# Swaps in an antibody Fv against FES/FPS

The target, from the proto-oncogene tyrosine-protein kinase FES/FPS: GSSGSSGEVQKPLHEQLWYHGAIPRAEVAELLVHSGDFLVRESQGKQEYVLSVLWDGLPRHFIIQSLDNLYRLEGEGFPSIPLLIDHLLSTQQPLTKKSGVVLHRAVPSGPSSG

The starting Fv: VH: EVQLQQSGAELVRAGSSVKMSCKASGYTFIEYDMNWVKQRPGQGLEWIGYIEPFNGNTKYNEKFKGKTTLTVDKSSSTAYMQLRSLTSEDSAVYFCARLFSESNDDTNSYWGQGTTLTVSS VL: DISMTQGTSSLSARLGDRVTISCRASQDIDNVLNWYQQKPDGTVSLLIYYSSKLASGVPSRFSGSGSGTDYSLTISTLEQEDIATYFCQQDLSITGTFGGGTKLEIK

The predicted pose of the binder on its target:
Amino acid sequence: GSSGSSGEVQKPLHEQLWYHGAIPRAEVAELLVHSGDFLVRESQGKQEYVLSVLWDGLPRHFIIQSLDNLYRLEGEGFPSIPLLIDHLLSTQQPLTKKSGVVLHRAVPSGPSSG
Amino acid sequence: EVQLQQSGAELVRAGSSVKMSCKASGYTFIEYDMNWVKQRPGQGLEWIGYIEPFNGNTKYNEKFKGKTTLTVDKSSSTAYMQLRSLTSEDSAVYFCARLFSESNDDTNSYWGQGTTLTVSS
Amino acid sequence: DISMTQGTSSLSARLGDRVTISCRASQDIDNVLNWYQQKPDGTVSLLIYYSSKLASGVPSRFSGSGSGTDYSLTISTLEQEDIATYFCQQDLSITGTFGGGTKLEIK
């Protein structure tokens, strides 16, 4: 398979293939298969975006912090969630120092074009 | 609602061991780490360690590593802490807690009521 | 280890006062700082996470601020139920360290 294009990160969050909208936390476990599989969703009832990643057999759910018009988990803030995700994928840095979790593979929302 | 119910107060002799329990309800036990915290009278809170119920893995504060053993029973949703070679320094209230974690989307913490341990000479 | 210092161990204030409790870390903890409340009956609950975010159900009179090594918890209008001991905790390292606590009393 071929890599995504450089224009993908510039699309709004809701157009990103790995953005799943307001799916419930319980459904995430069915979608993440391998360690490092991830998606972004809206939290149920908390008005926050959540980065969900399978790691060591359990889904982990990181609330994406929004402060001063920047998005971050730990460390550097980004002007958009797609830029944050792109950074984490390209650098292979842990999402947080404490967790050691690393993003490996985006899980696309829906197989509507299959 | 999330509840952590701890076992009752213990009075034990120096040199012995004690095992206390923390029964969880109101949430999926294996999805969250269980933490243990010590509080001596007139002193602050001191983190002891946690256990991941899913896999049984533990992390300990180095100060407690030779003193403490953390275990779980997944079928009863119960966490246990054993303290060995007790001295008067071990007299304290011990809490179990489901603490806030950056890798979990629950922005609250839940604490047991505490178990008071008194070690007599 | 990252140590946490609360310079004031006991504080008295009147109902309705604005109260500020300070906490200092031995090194930069990048706002990974929590505040806990322990009521006189021993009950412990989270008030603030990530230095300034309110935990679920916490009254808006509580707020947190700070960065680097210096952090504060503020109660804008002190109420009777706020009689408690307040602990800060760094959560940057696995061995998350608590401060010594600040006991708050009404005078």
């Amino acid at each position: 398979g071929s890599s995504g294009s450089s224009g993908e990160v510039q699309k709004p969050l809701h157009e990103q293939l790995w953005y799943h909208g307001a799916i419930p936390r319980a459904e995430v476990a069915e979608l993440l298969v391998h360690s490092g599989d991830f998606l972004v969703r809206e939290s149920q009832g908390k008005q926050e975006y959540v980065l969900s990643v399978l790691w060591d057999g359990l889904p982990r759910h990181f609330i994406i912090q929004s402060l001063d018009n920047l998005y971050r988990l730990e460390g550097e803030g980004f002007p958009s969630i797609p830029l944050l995700i792109d950074h984490l994928l390209s650098t292979q840095q842990p999402l947080t120092k404490k967790s050691g979790v690393v993003l490996h593979r985006a899980v696309p929302s829906g197989p509507s074009s299959g | 609602e999330v509840q952590l119910q701890q076992s009752g107060a213990e009075l034990v002799r120096a040199g012995s061991s004690v095992k206390m329990s923390c029964k969880a309800s109101g949430y999926t036990f294996i999805e969250y780490d269980m933490n243990w915290v010590k509080q001596r009278p007139g002193q602050g809170l001191e983190w002891i360690g946690y256990i991941e119920p899913f896999n049984g893995n533990t992390k300990y504060n180095e100060k407690f590593k030779g003193k403490t053993t953390l275990t779980v029973d997944k079928s009863s949703s119960t966490a246990y802490m054993q303290l060995r070679s007790l001295t008067s320094e071990d007299s304290a209230v011990y809490f179990c807690a489901r603490l806030f974690s950056e890798s979990n989307d629950d922005t609250n913490s839940y604490w047991g009521q505490g178990t008071t341990l008194t070690v007599s000479s | 280890d990252i140590s946490m210092t609360q310079g004031t161990s006991s504080l008295s204030a009147r109902l309705g006062d604005r109260v500020t409790i300070s906490c200092r870390a031995s090194q930069d903890i990048d706002n990974v700082l929590n505040w806990y409340q322990q009521k006189p009956d021993g009950t412990v609950s989270l008030l603030i996470y990530y230095s300034s975010k309110l935990a679920s159900g916490v009254p808006s009179r509580f707020s947190g601020s700070g960065s680097g090594t210096d952090y504060s918890l503020t109660i804008s209008t002190l109420e009777q139920e706020d009689i408690a001991t307040y602990f800060c905790q760094q959560d940057l390292s696995i061995t998350g360290t608590f401060g010594g606590g600040t006991k708050l009393e009404i005078k």

Binder residues carry H: for the heavy chain or L: for the light chain, and target residues have no prefix. Numbering runs sequentially along each chain. All structures and binding outcomes here are in silico predictions, not measurements.

The site centres on the target strand containing H61, F62 and I63, against which CDR-H3 makes backbone hydrogen bonds. H:D105 forms salt bridges with R41 and the helix residue R25, which also meets H:E31 and H:Y32. Further out, H:F54 rests against G57 and L58, L:Y50 against Q65, and L:D91 pairs with the loop residue K98.

Each mutant is built on and compared with the baseline, the best design so far.

## H:D105P

Change: H:D105P. Predicted verdict: strongly destabilizing for binding.

Proline keeps this CDR-H3 position against H61 and I63, but loses the salt bridges to R25 and R41, the packing with V50, and the backbone hydrogen bonds to K46 and H61. The H:E31 bridge to R25 also goes. Proline has neither a charge nor a backbone NH, and both may matter. The baseline stays.

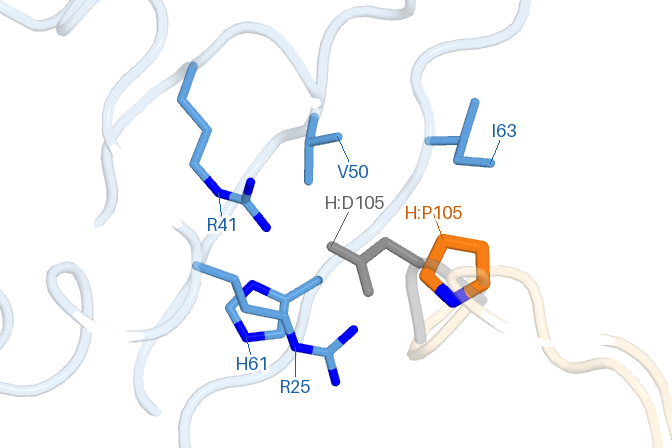
H:D105P near R25, R41, V50, H61 and I63, with the old side chain gray, the new one orange and target residues blue. Only one of the repeated predictions is pictured each time, with dashes for its possible hydrogen bonds; the text goes by what most predictions agree on, which may be fewer bonds.

## H:E102R and H:S103E

H:E102R with H:S103E probably improves binding, according to the prediction.

In CDR-H3, H:E102 lies against F62, T96 and K98. Arginine stays by T96, forms a salt bridge with E74, and hydrogen-bonds to the backbones of L73 and I63. H:E103 keeps the serine's F62 contact and trades a backbone bond with H61 for a hydrogen bond to T96. H:F100 and L:Y50 also gain contact with I63. Better charge matching with E74 is a plausible cause, though neither swap is tested alone. Both enter the baseline.

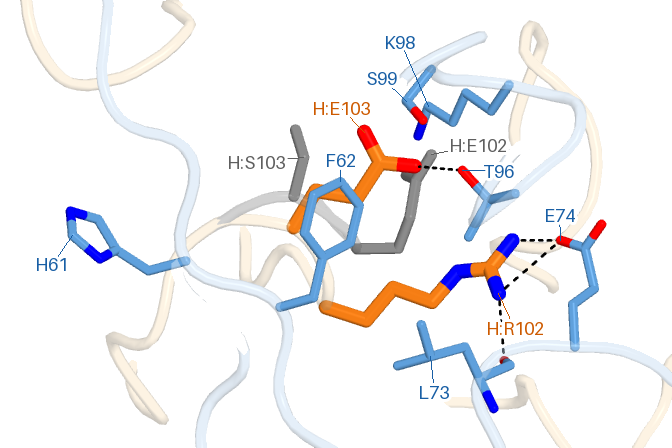
H:E102R and H:S103E with H61, F62, L73, E74, T96 and K98.

## H:Y32F, H:N104S and L:I94A

This triple mutant is expected to bind more strongly than the baseline.

H:F32 in CDR-H1 and H:S104 in CDR-H3 both give up hydrogen bonds to R25, but the ring still leans on R25 and the serine keeps the backbone pairing with H61. In CDR-L3, L:A94 loses the isoleucine's contact with K98. That lysine switches its salt bridge from L:D91 to H:D33 and meets H:Y50. H:E103 gains packing with T96, while H:D105 loses its backbone bond to H61. The rearrangement around K98 may help, but the credit cannot be divided. All three swaps carry forward.

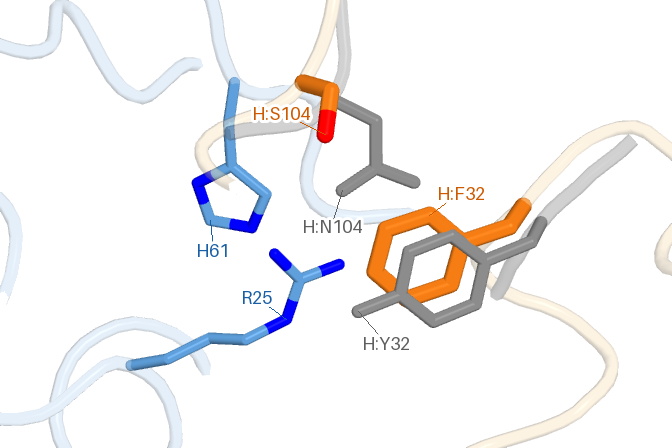
H:N104S and H:Y32F with R25 and H61.

## L:L54K

Change: L:L54K. Predicted verdict: about neutral for binding.

This CDR-L2 leucine has no lasting target contact. The lysine mutant gains a hydrogen bond to Q47 involving the backbone, but its charge finds no partner. The swap is not kept.

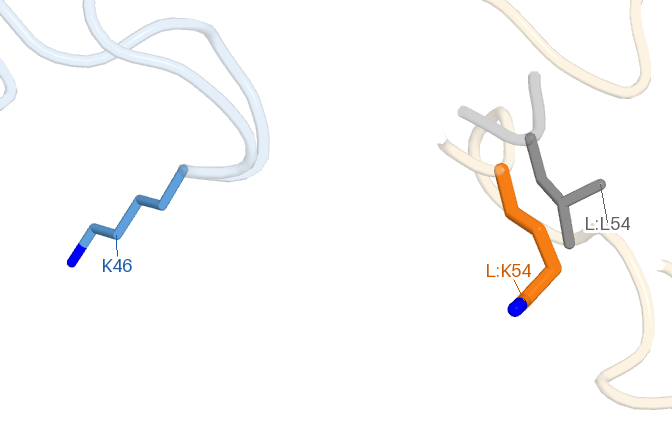
L:L54K with K46.

## H:F32T, H:D105I and L:D30I

Together, these swaps probably impair binding, and the predicted loss is large.

H:T32 loses the ring's contact with R25. H:I105 still touches R25, but cannot form the aspartate's salt bridges with R25 and R41, and it leaves V50 and H61. In CDR-L1, L:I30 turns glancing contacts into a backbone hydrogen bond to Q65 and packing with E74. H:E103 no longer packs against T96 and K98. Lost charge pairing is a likely contributor. The baseline stays.

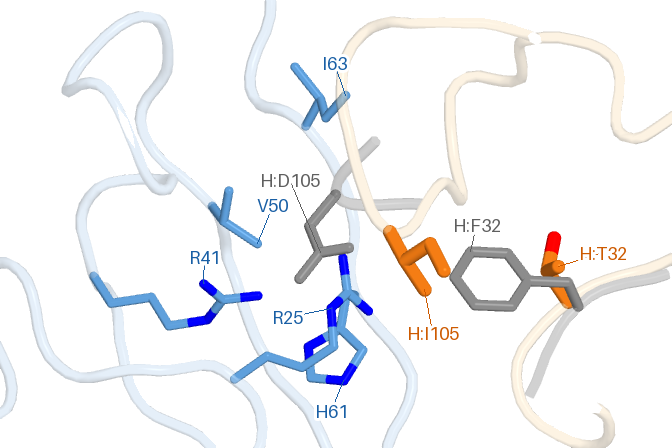
H:D105I and H:F32T with R25, R41, V50, H61 and I63.

## L:S56D

The L:S56D mutant is expected to bind on par with the baseline.

The CDR-L2 serine makes no stable contact, and aspartate only grazes G45 and K46, without forming a salt bridge. Serine stays.

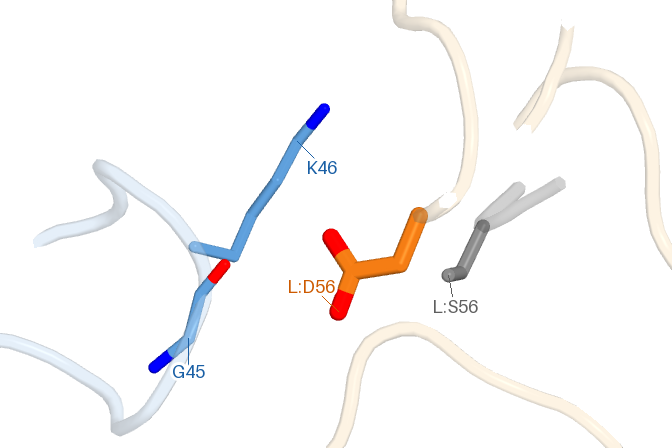
L:S56D with G45 and K46.

## L:V32H

Change: L:V32H. Predicted verdict: stabilizing for binding.

Valine at this CDR-L1 position has no consistent partner, while the larger histidine just reaches L73 and E74. Such light contact does not explain the gain well. The swap joins the baseline.

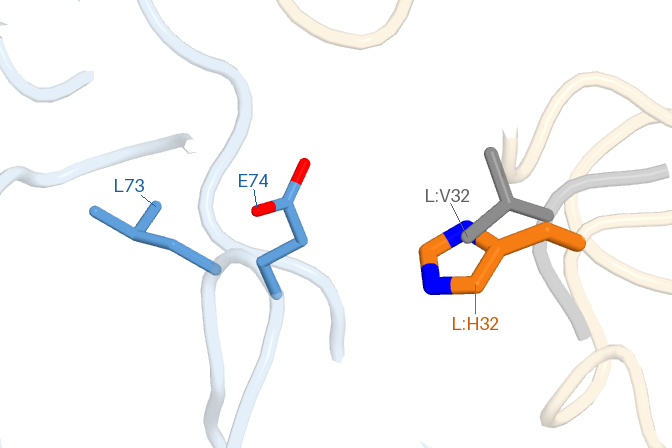
L:V32H with L73 and E74.

## H:D33S and L:L54F

H:D33S with L:L54F probably weakens binding, as modelled.

Serine removes the CDR-H1 salt bridge to K98. L:F54 gains a backbone hydrogen bond to Q47, which leucine only brushes, while H:T107 loses its packing there. H:E103 is no longer close to the like-charged E74, but any relief appears insufficient. The lost K98 bridge is the likelier cause, though it is not isolated. Neither swap is kept.

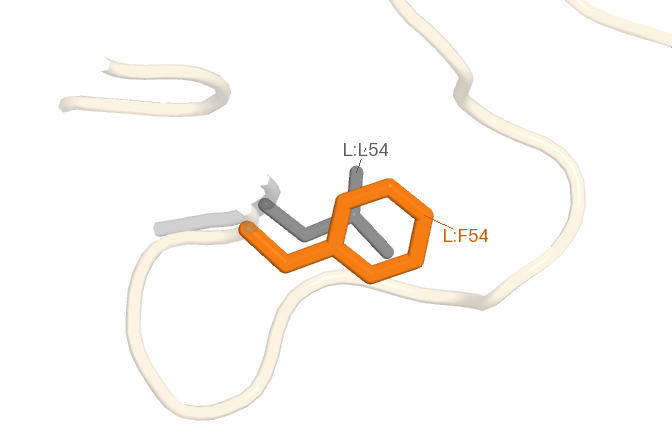
L:L54F, with no target residue near enough to draw.

## L:L54I

The L:L54I mutant is predicted to bind about as well as the baseline.

Both isomers only skim Q47, which suggests that their branching matters little at this edge. Leucine stays.

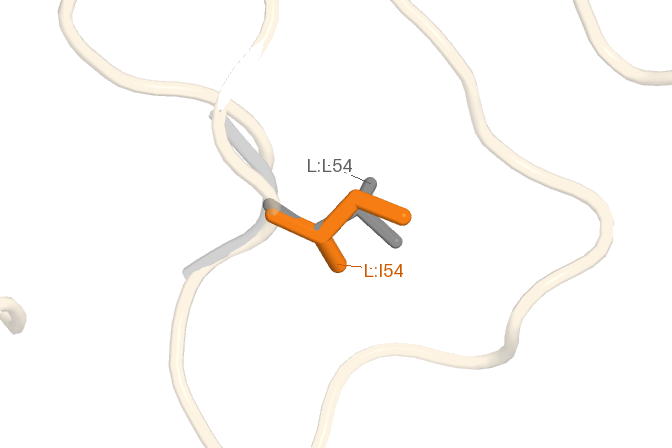
L:L54I, with no target residue within drawing range.

## L:D30S

Change: L:D30S. Computed verdict: roughly neutral for binding.

On this baseline, neither aspartate nor serine holds a target contact, so removing the charge seems to cost little. The baseline is unchanged.

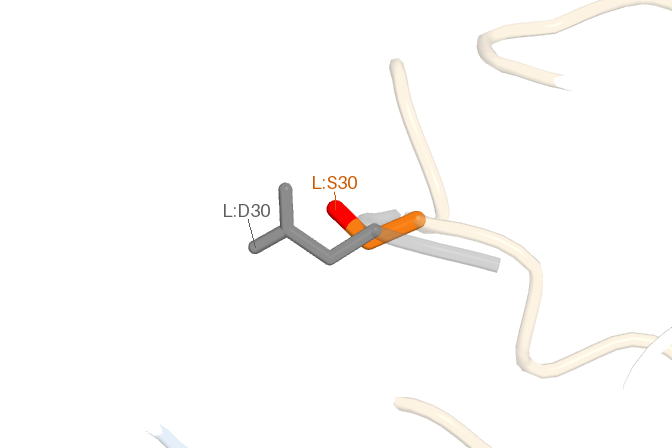
L:D30S, with no target residue close enough to show.

## H:Y50W and L:S51G

This pair probably makes little difference to predicted binding.

In CDR-H2, tryptophan lies against K98 as tyrosine does, suggesting that either aromatic face can support the lysine. In CDR-L2, glycine loses only the serine's faint contact with L67. Neither swap carries forward.

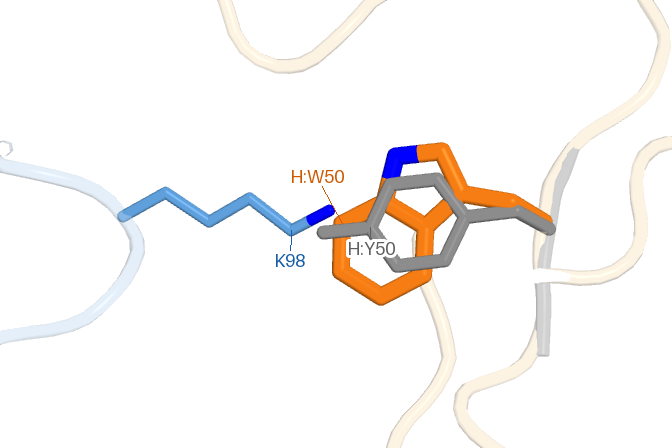
H:Y50W with K98.

## H:D105N

The H:D105N mutant is expected to bind more weakly than the baseline.

Asparagine is about the size of aspartate but neutral. It stays against V50 and H61 and adds a backbone bond with H61, yet loses the R25 and R41 salt bridges. Nearby, H:S104 trades its backbone bond with I63 for one to R25, and Q47 exchanges H:T107 for L:Y49. This is the clearest evidence that the negative charge itself matters. Aspartate stays.

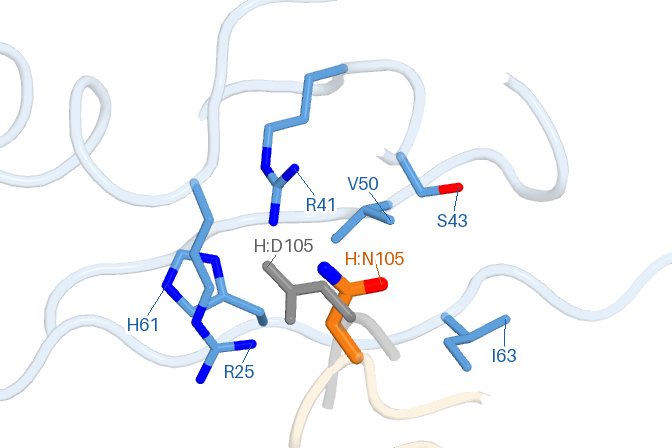
H:D105N with R25, R41, S43, V50, H61 and I63.

## H:F100K and H:D105I

Change: H:F100K with H:D105I. Predicted verdict: severely destabilizing for binding.

In the baseline, H:F100 covers I63 and H:D105 pairs with R25 and R41. The mutant cannot be placed reliably on the target, so its contacts are unknown. Putting a charge by I63 and a hydrophobe by the arginines plausibly mismatches both patches. Neither swap is kept.

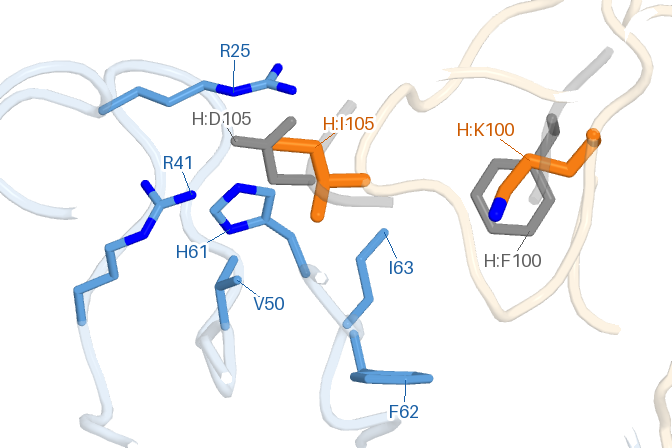
H:D105I and H:F100K with R25, R41, V50, H61, F62 and I63.

## L:Y49K, L:Y50S and L:S56Y

These swaps probably impair binding, by a wide computed margin.

The framework residue L:Y49 packs against and hydrogen-bonds to E48; lysine instead forms a salt bridge there and bonds to Q47. L:S50 loses the tyrosine's packing with Q65 and L67, while L:Y56, like serine, only brushes Q47. CDR-H3 gains hydrogen bonds, but H:R102 loses its E74 bridge and K98 loses H:D33 and H:Y50. Removing the rings may shift how the whole Fv sits. The baseline stays.

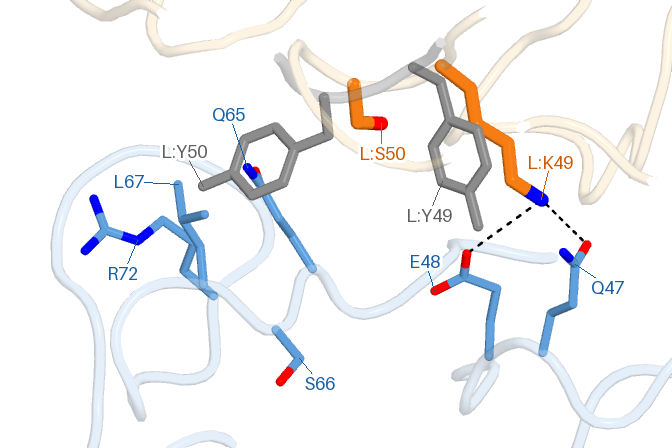
L:Y49K and L:Y50S with Q47, E48, Q65, S66, L67 and R72.

## H:F32K and H:E103Q

This double mutant is predicted to show weaker binding than the baseline.

H:K32 puts a positive charge beside R25 in place of a packed ring. H:Q103 keeps the glutamate's contacts with F62, T96 and K98 and removes a like charge near E74. Repulsion from R25 therefore seems the likelier cause, although the swaps are not separated. Neither is kept.

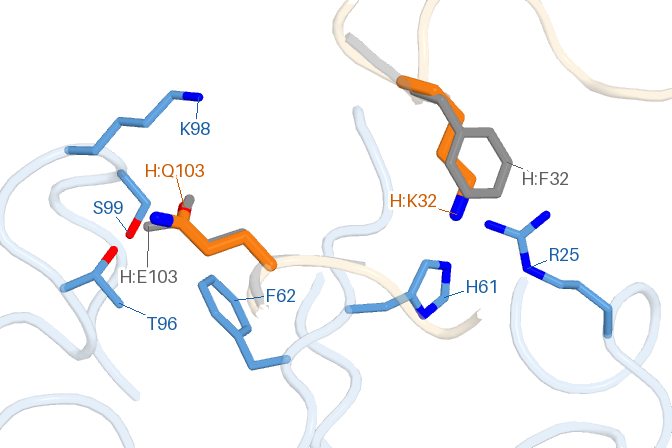
H:E103Q and H:F32K with R25, H61, F62, T96, K98 and S99.

## The final design and what the target wants

The best design overall: VH: EVQLQQSGAELVRAGSSVKMSCKASGYTFIEFDMNWVKQRPGQGLEWIGYIEPFNGNTKYNEKFKGKTTLTVDKSSSTAYMQLRSLTSEDSAVYFCARLFSRESDDTNSYWGQGTTLTVSS VL: DISMTQGTSSLSARLGDRVTISCRASQDIDNHLNWYQQKPDGTVSLLIYYSSKLASGVPSRFSGSGSGTDYSLTISTLEQEDIATYFCQQDLSATGTFGGGTKLEIK

It carries H:Y32F, H:E102R, H:S103E, H:N104S, L:V32H and L:I94A. Its predicted binding is far better than the start's, and its interface is modelled with confidence.

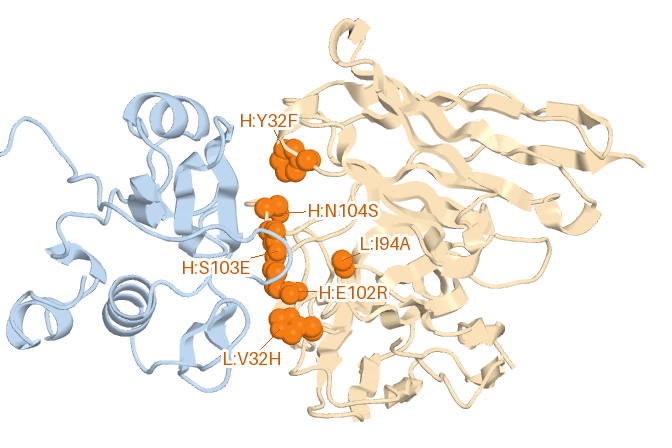
The final complex, with the target pale blue, the binder pale orange and side chains that differ from the start as orange spheres.

The predictions favor a CDR-H3 that pairs its backbone with H61 and I63 and matches the surrounding charges. The best-supported choice is aspartate at H:105, facing R25 and R41. Evidence from combined swaps also favors H:R102 toward E74, H:E103 against F62 and T96, and H:D33 toward K98.

Aromatic rings are favored around this core: H:F32 on R25, H:F100 on I63, tyrosine or tryptophan at H:50 on K98, L:Y49 on E48, and L:Y50 on Q65 and L67. Histidine is preferred to valine at L:32, for unclear reasons. The single swaps at L:30, L:54 and L:56 change little.

The predictions argue against removing the charge at H:105. Less directly, they also disfavor placing lysine beside R25 or I63, leaving K98 without an acidic partner, and replacing L:Y49 and L:Y50 together.